Researcher: The target is an HTH cro/C1-type domain-containing protein from Actinomycetes: MTEKNERTFAELLDYLFREVHPKGRGPYTYSEVSQGIRDTSGVTISASAIQQLRTGTNTNPKMQTIRALAGFFGVNPGYFFDEAEAERQRAEIQLVAAMRDQDVRRVALRANGLSTSSLHMLNTVIDQARRLEGMPEEPDESALLDDE

The starting design is a 68-residue minibinder: MAKKKLEKIKTKEDAKKYSIEELDDVLTYLEKIGPSRPGGLSKEEREKMRFILSVLFKDNPLAVKYFL

Modelled complex:
């Protein structure tokens, strides 16, 4: 195997807690997740069991628990098993999270259906606005392809 | 008015009849009234919100977690 950082289940779950929650509040509590799973699927997973999984105290979750957690956070269970799927899901999470802001959301939704050339012009305007506000430039796409 | 449009949305197909901007206005209305009430949105209002999110985000399941 090549030398590659593999994320543990705890690290993968911690990411979901930190990143997937409504605007205007912090991460879901363990009790909220436990209740949400019971309400939607009838599966009983205690708040303390969820905490043990998130902290790494329990490293051996049952498949039913994995499916329930994935379902609660709106990701495919493959998120926990396949790094390519996890990367795709994290990118999607970041995109949807940015759309919590109504102003950002409105721009994104109105861009839907524009031609490729129109989207390119829009990105140019966005780049200029970001420069005027002193924000960092977006990473080079070649750098993203080689991101390690 | 966002409230009147919300009352007319009873299915996903009803939501599809509105523009993206109109649906976003209704979504924003729902985001405002939920926190202003004890108990949040009603069961019916949450279901309508789910239809609206389904249309706006093309059935992306993450949308539910960011709004509901």
């Amino acid at each position: 195997m090549t030398e590659k950082n593999e994320r543990t289940f705890a690290e993968l779950l911690d990411y979901l807690f930190r990143e997937v929650h409504p605007k205007g509040r912090g991460p879901y509590t363990y009790s909220e997740v436990s209740q949400g799973i019971r309400d939607t699927s009838g599966v009983t997973i205690s708040a303390s069991a969820i905490q043990q999984l998130r902290t790494g105290t329990n490293t051996n979750p049952k498949m039913q628990t994995i499916r329930a957690l994935a379902g609660f956070f709106g990701v495919n269970p493959g998120y926990f098993f396949d790094e390519a799927e996890a990367e795709r899901q994290r990118a999607e999470i970041q995109l949807v999270a940015a759309m919590r802001d109504q102003d950002v959301r409105r721009v994104a939704l109105r861009a839907n259906g524009l031609s490729t050339s129109s989207l390119h012009m829009l990105n140019t305007v966005i780049d200029q606005a970001r420069r005027l506000e002193g924000m960092p430039e977006e990473p080079d796409e070649s750098a993203l392809l080689d991101d390690e | 008015m966002a409230k009147k449009k919300l009352e007319k949305i009873k299915t996903k197909e009803d939501a599809k009849k509105y523009s993206i901007e109109e649906l976003d206005d209704v979504l924003t209305y729902l985001e405002k009234i939920g926190p202003s009430r004890p108990g949040g949105l009603s069961k019916e209002e949450r279901e309508k919100m789910r239809f609206i999110l389904s249309v706006l985000f093309k059935d992306n399941p993450l949308a539910v977690k960011y709004f509901l």

Where do they meet?

Modeller: Binder helix 3 lies along target Q102, R105, R106 and L109. Binder helix 5 covers a largely hydrophobic patch including target V20, F72, F73, I93 and V96. All structures and binding changes here come from a computer model's assessment of predicted interfaces, not from measurement.

Researcher: Each design is compared with its parent, the best so far. Binder E21 forms a salt bridge with target R106. What does E21->D do?

Modeller: Predicted binding is essentially unchanged. The shorter acid still pairs with R106 and also reaches target R110, with no evident benefit. The parent stays.

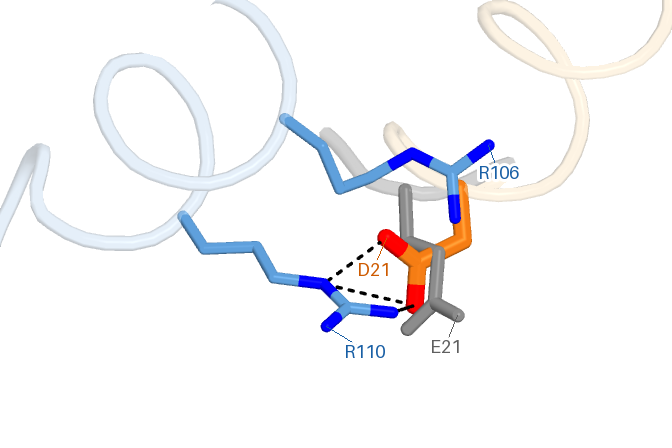
E21->D beside target R106 and R110, with the old side chain gray, the new one orange and target residues blue. Only one of the repeated predictions is pictured each time, with dashes for its possible hydrogen bonds; the text follows the consensus of the predictions, so the two can differ.

Researcher: Binder D24 forms salt bridges with target R105 and R106 and touches L109. What about D24->N?

Modeller: It ranks about level, so the parent remains. N24 hydrogen-bonds to R105, which apparently suffices in this setting.

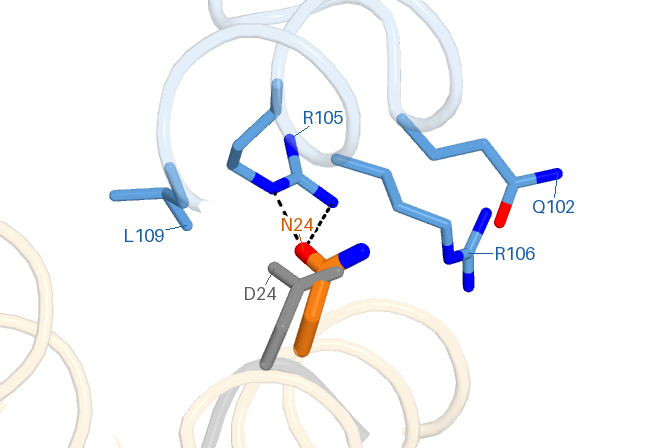
D24->N with target Q102, R105, R106 and L109.

Researcher: Next come E21->Y, D25->R and Y66->E together. Both binder acids pair with target R106. Y66, in helix 5, touches target V20, V96, A97 and R100 and hydrogen-bonds to the E19 backbone.

Modeller: The modelled interaction gets much stronger, and this becomes the parent. Y21 rests against target L109 and hydrogen-bonds to N112, while R25 has no steady partner. E66 touches V20, I93, V96 and A97, with backbone-mediated hydrogen bonds to target K23, A97 and R100. Binder F67 shifts from R105 toward V96 and M99, and D24 loses R106. A better nonpolar fit may outweigh the lost salt bridges, but no single change can take the credit.

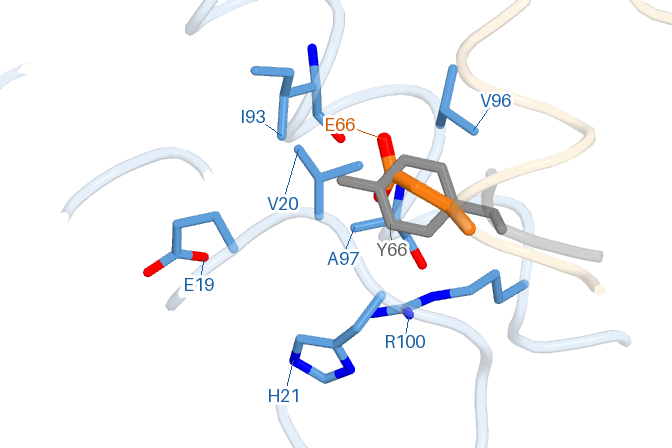
Y66->E among target E19, V20, I93, V96, A97 and R100.

Researcher: What about K65->R, F67->Y and L68->F? Binder K65 lies against target V20 and F72, hydrogen-bonding to Y28 and the F72 backbone. F67 touches V96, M99 and R100, and the terminal L68 grazes P22.

Modeller: The predicted effect is strongly negative, and the changes are dropped. The model cannot place the binder reliably. A wider charged group at 65 or a hydroxyl at 67 might disturb the fit, though the effects cannot be separated.

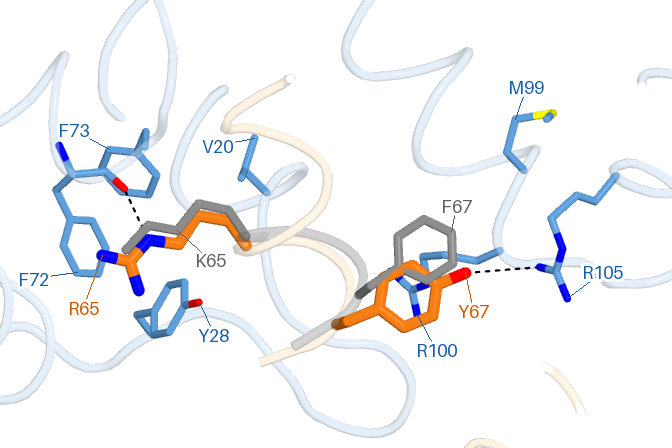
K65->R and F67->Y near target V20, Y28, F72, M99 and R100.

Researcher: And L27->Y, T28->D and L62->D? Binder L27 touches target R105, T28 hydrogen-bonds to it, and L62 nestles among V20, G74, E92 and I93.

Modeller: This ranks far lower, with no trustworthy arrangement, so the parent stands. D62 is a plausible culprit, putting a negative charge among hydrophobic residues and beside target E92, but it is not tested alone.

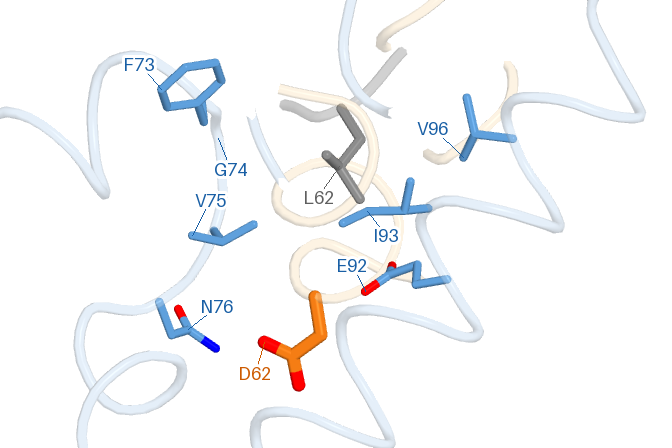
L62->D overlaid on the parent's pose, near target G74, E92, I93 and V96.

Researcher: In the parent, D24 pairs with target R105 and touches L109. What does D24->L do?

Modeller: It is predicted to weaken binding greatly and is set aside. The binder's position becomes uncertain. Leucine might suit L109, but it cannot pair with R105, which probably matters more.

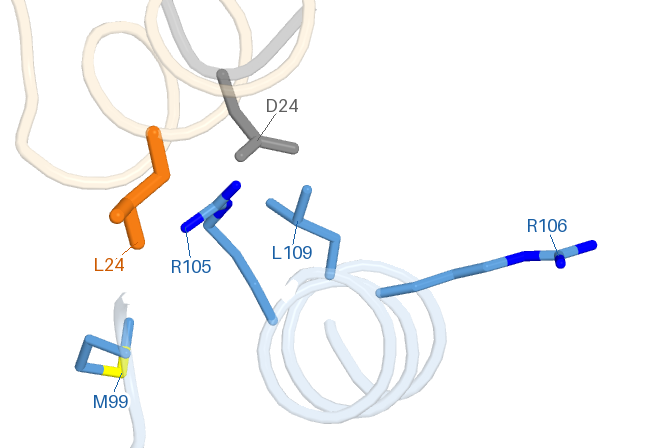
D24->L near target R105, R106 and L109.

Researcher: What about F67->I, replacing the ring against target V96, M99 and R100?

Modeller: The modelled interaction gets far weaker, with no dependable pose, and F67 stays. Being hydrophobic is apparently not enough: a shorter, branched side chain may fail to cover the same surface.

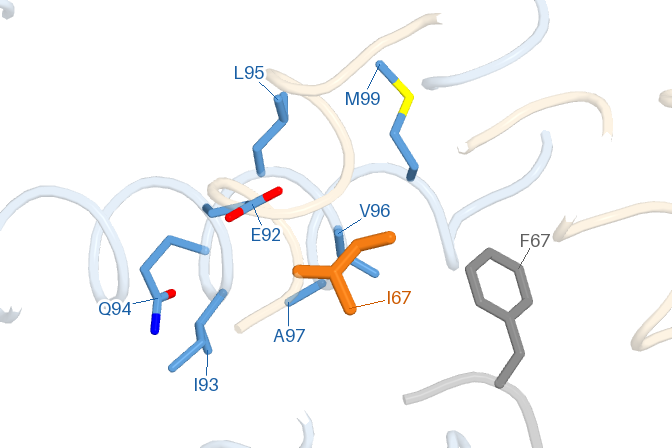
F67->I overlaid on the parent's pose, near target V96, A97 and M99.

Researcher: Binder A63, in helix 5, only brushes target V96. How does A63->I fare?

Modeller: It ranks much lower, so alanine stays. No convincing complex emerges. Light contact need not mean spare room, and isoleucine may crowd the target or the binder's own helices.

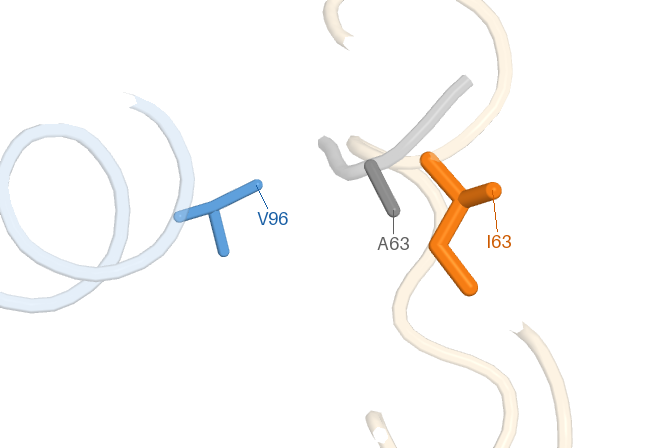
A63->I beside target V96.

Researcher: Now T28->I in helix 3, where the threonine hydrogen-bonds to target R105.

Modeller: That is predicted to strengthen binding, and it joins the parent. I28 gives up the hydrogen bond and leans against target Q102, while binder E31 gains a hydrogen bond to Q102. The better fit around that glutamine likely repays the loss.

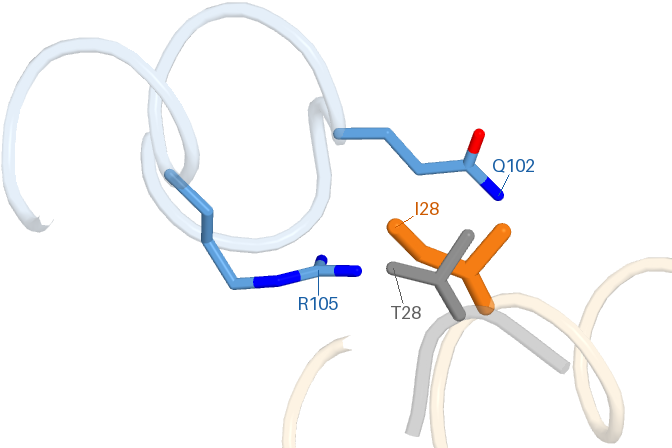
T28->I with target Q102 and R105.

Researcher: Then I28->S, E66->S and L68->F? I28 contacts target Q102, E66 sits among V20, I93, V96 and A97, and L68 skims P22.

Modeller: Predicted binding weakens sharply, and the parent is kept. The model finds no reliable placement. Small serines probably leave two surfaces uncovered, although F68 could contribute too.

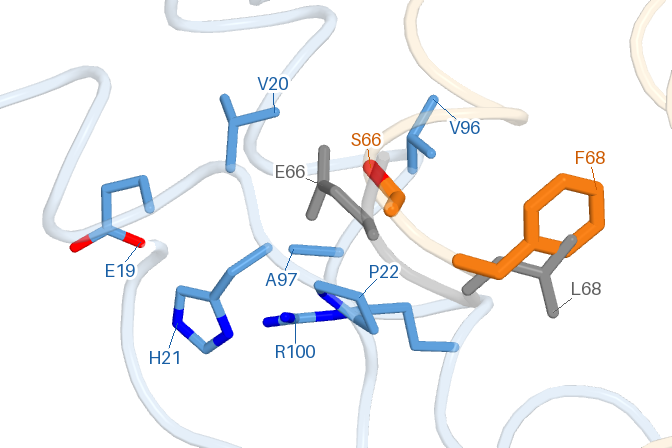
E66->S and L68->F near target V20, P22, V96, A97 and R100.

Researcher: What does D24->N do on this parent, where D24 pairs with target R105 and touches L109?

Modeller: This time the predicted effect is strongly negative, so D24 stays. N24 hydrogen-bonds to R105 and still touches L109. Elsewhere, binder Y21 gains contact with R110 but loses a hydrogen bond to the L109 backbone, E66 loses V20, and F67 loses V96. Perhaps the charge at 24 matters more once the neighbouring acids at 21 and 25 are gone. A change tolerated in one design can be costly in another.

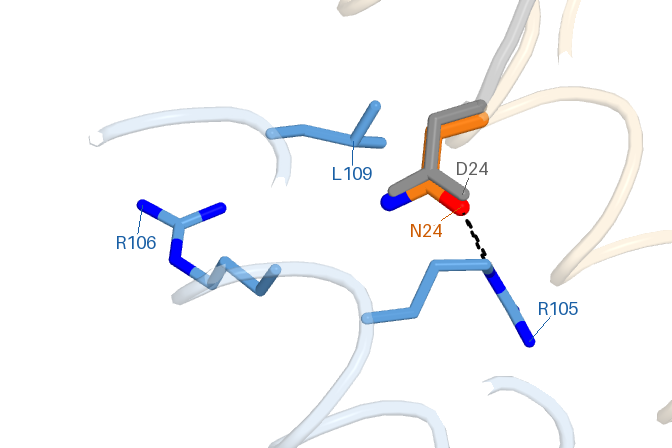
D24->N with target R105, R106 and L109.

Researcher: What about E66->P? Besides covering the hydrophobic patch, E66 hydrogen-bonds through its backbone to target K23 and R100.

Modeller: The design ranks far below the parent and is dropped. Its pose is unresolved. Proline lacks a backbone NH and can distort a helix, which could disrupt this arrangement.

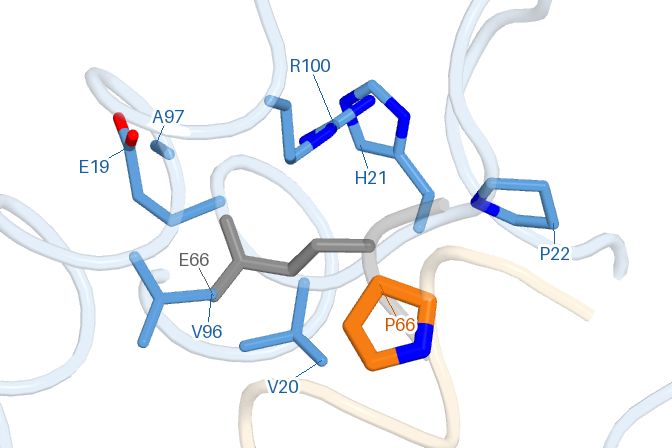
E66->P near target V20, V96, A97 and R100.

Researcher: And D24->R, at the salt bridge with target R105?

Modeller: The modelled interaction becomes much weaker, with no credible placement, and the parent holds. Arginine would probably repel R105. Together with leucine and asparagine, this suggests the position now needs its negative charge.

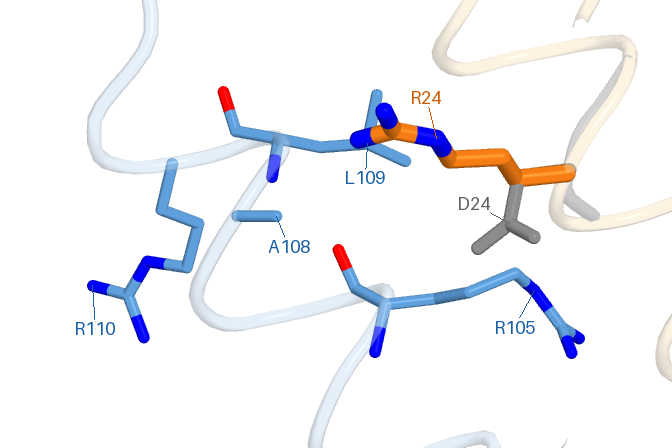
D24->R overlaid on the parent's pose, near target R105, L109 and R110.

Researcher: Next are L27->Q, E31->Y and L68->F. Binder L27 touches target R105, E31 pairs with R105 and hydrogen-bonds to Q102, and L68 lightly contacts P22.

Modeller: Together they are predicted to weaken binding severely, and none is kept. The complex is poorly defined. Losing both a nonpolar neighbour and an acidic partner of R105 may explain it, but F68 again clouds the picture.

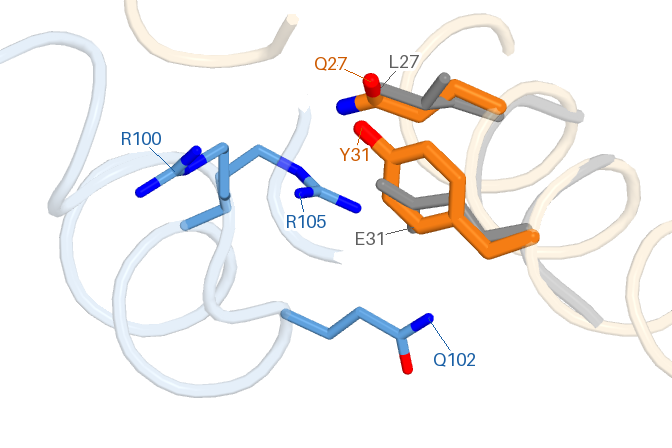
E31->Y and L27->Q overlaid on the parent's pose, near target R100, Q102 and R105.

Researcher: How about F57->W, P61->T and L68->W? Binder F57, in helix 4, touches target M99, P61 rests on G74, and L68 grazes P22.

Modeller: This ranks far lower, leaving the parent in place. W57 reaches target L95 and V96 as well as M99, but T61 hardly meets G74 and W68 still only skims P22. Binder L62 loses G74, K65 loses V20, and E31 loses its hydrogen bond to Q102. The larger ring or the lost proline may shift helix 5, so extra local contact need not help overall.

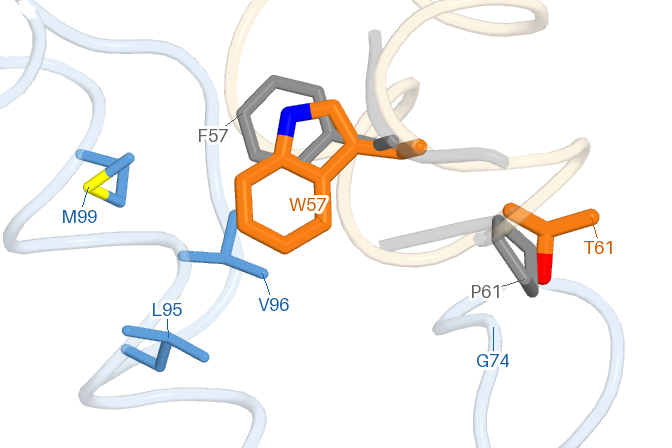
F57->W and P61->T with target G74, L95, V96 and M99.

Researcher: What does E66->L do? The glutamate touches target V20, I93, V96 and A97, and its hydrogen bonds include one to the A97 backbone.

Modeller: The predicted effect is positive, and the change is kept. L66 contacts V20, V96, A97 and R100, and retains the backbone hydrogen bonds to K23 and R100. The I93 contact and the bond to A97 go, and binder F67 loses V96. Leucine likely suits this greasy patch better than a charge, while preserving the backbone's role.

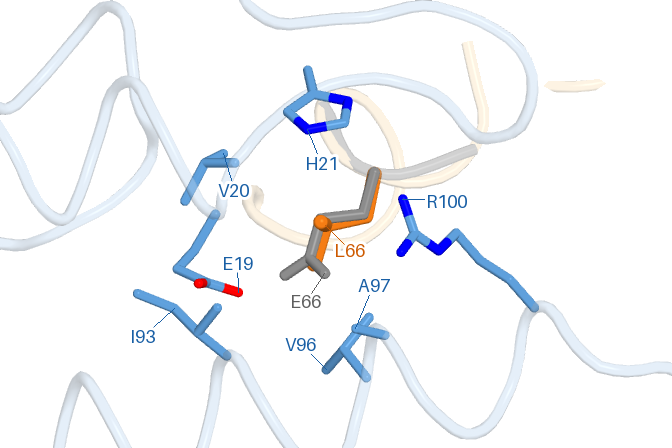
E66->L among target V20, I93, V96, A97 and R100.

Researcher: Which design is best overall?

Modeller: That last one, carrying E21->Y, D25->R, T28->I and Y66->L relative to the start. Its interface is confidently modelled, and it is predicted to bind far more strongly than the starting design.

Its sequence is: MAKKKLEKIKTKEDAKKYSIYELDRVLIYLEKIGPSRPGGLSKEEREKMRFILSVLFKDNPLAVKLFL

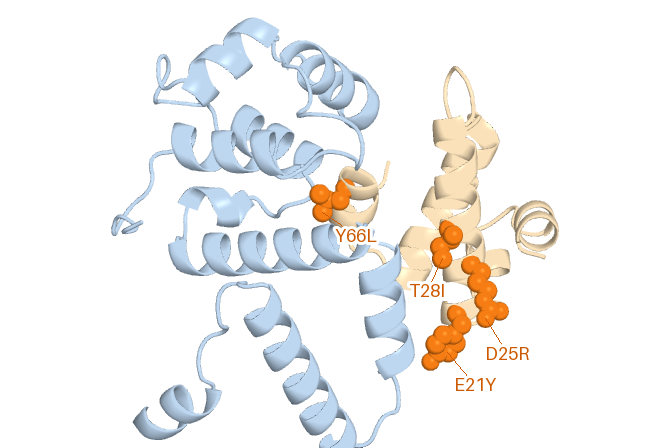
The whole final complex, with the target pale blue, the binder pale orange and side chains that differ from the start as orange spheres.

Researcher: So what does this target want from a binder?

Modeller: On binder helix 3, the predictions favor aspartate at 24 facing target R105, and isoleucine over threonine at 28 against Q102. L27 and E31 also meet R105, and Y21 meets L109 and N112, though their individual worth is less certain.

On helix 5, they favor leucine at 66 over target V20, V96 and A97, phenylalanine at 67 against M99 and R100, and a small residue at 63. Binder F57, P61, L62 and K65 complete that surface and seem worth retaining, although they are only changed in groups.

The predictions argue against removing or reversing the charge at 24 in this design, proline at 66, and isoleucine at 63 or 67. More tentatively, avoid an acid at 62, serines at 28 and 66, and aromatics at 68, which appear only alongside other changes.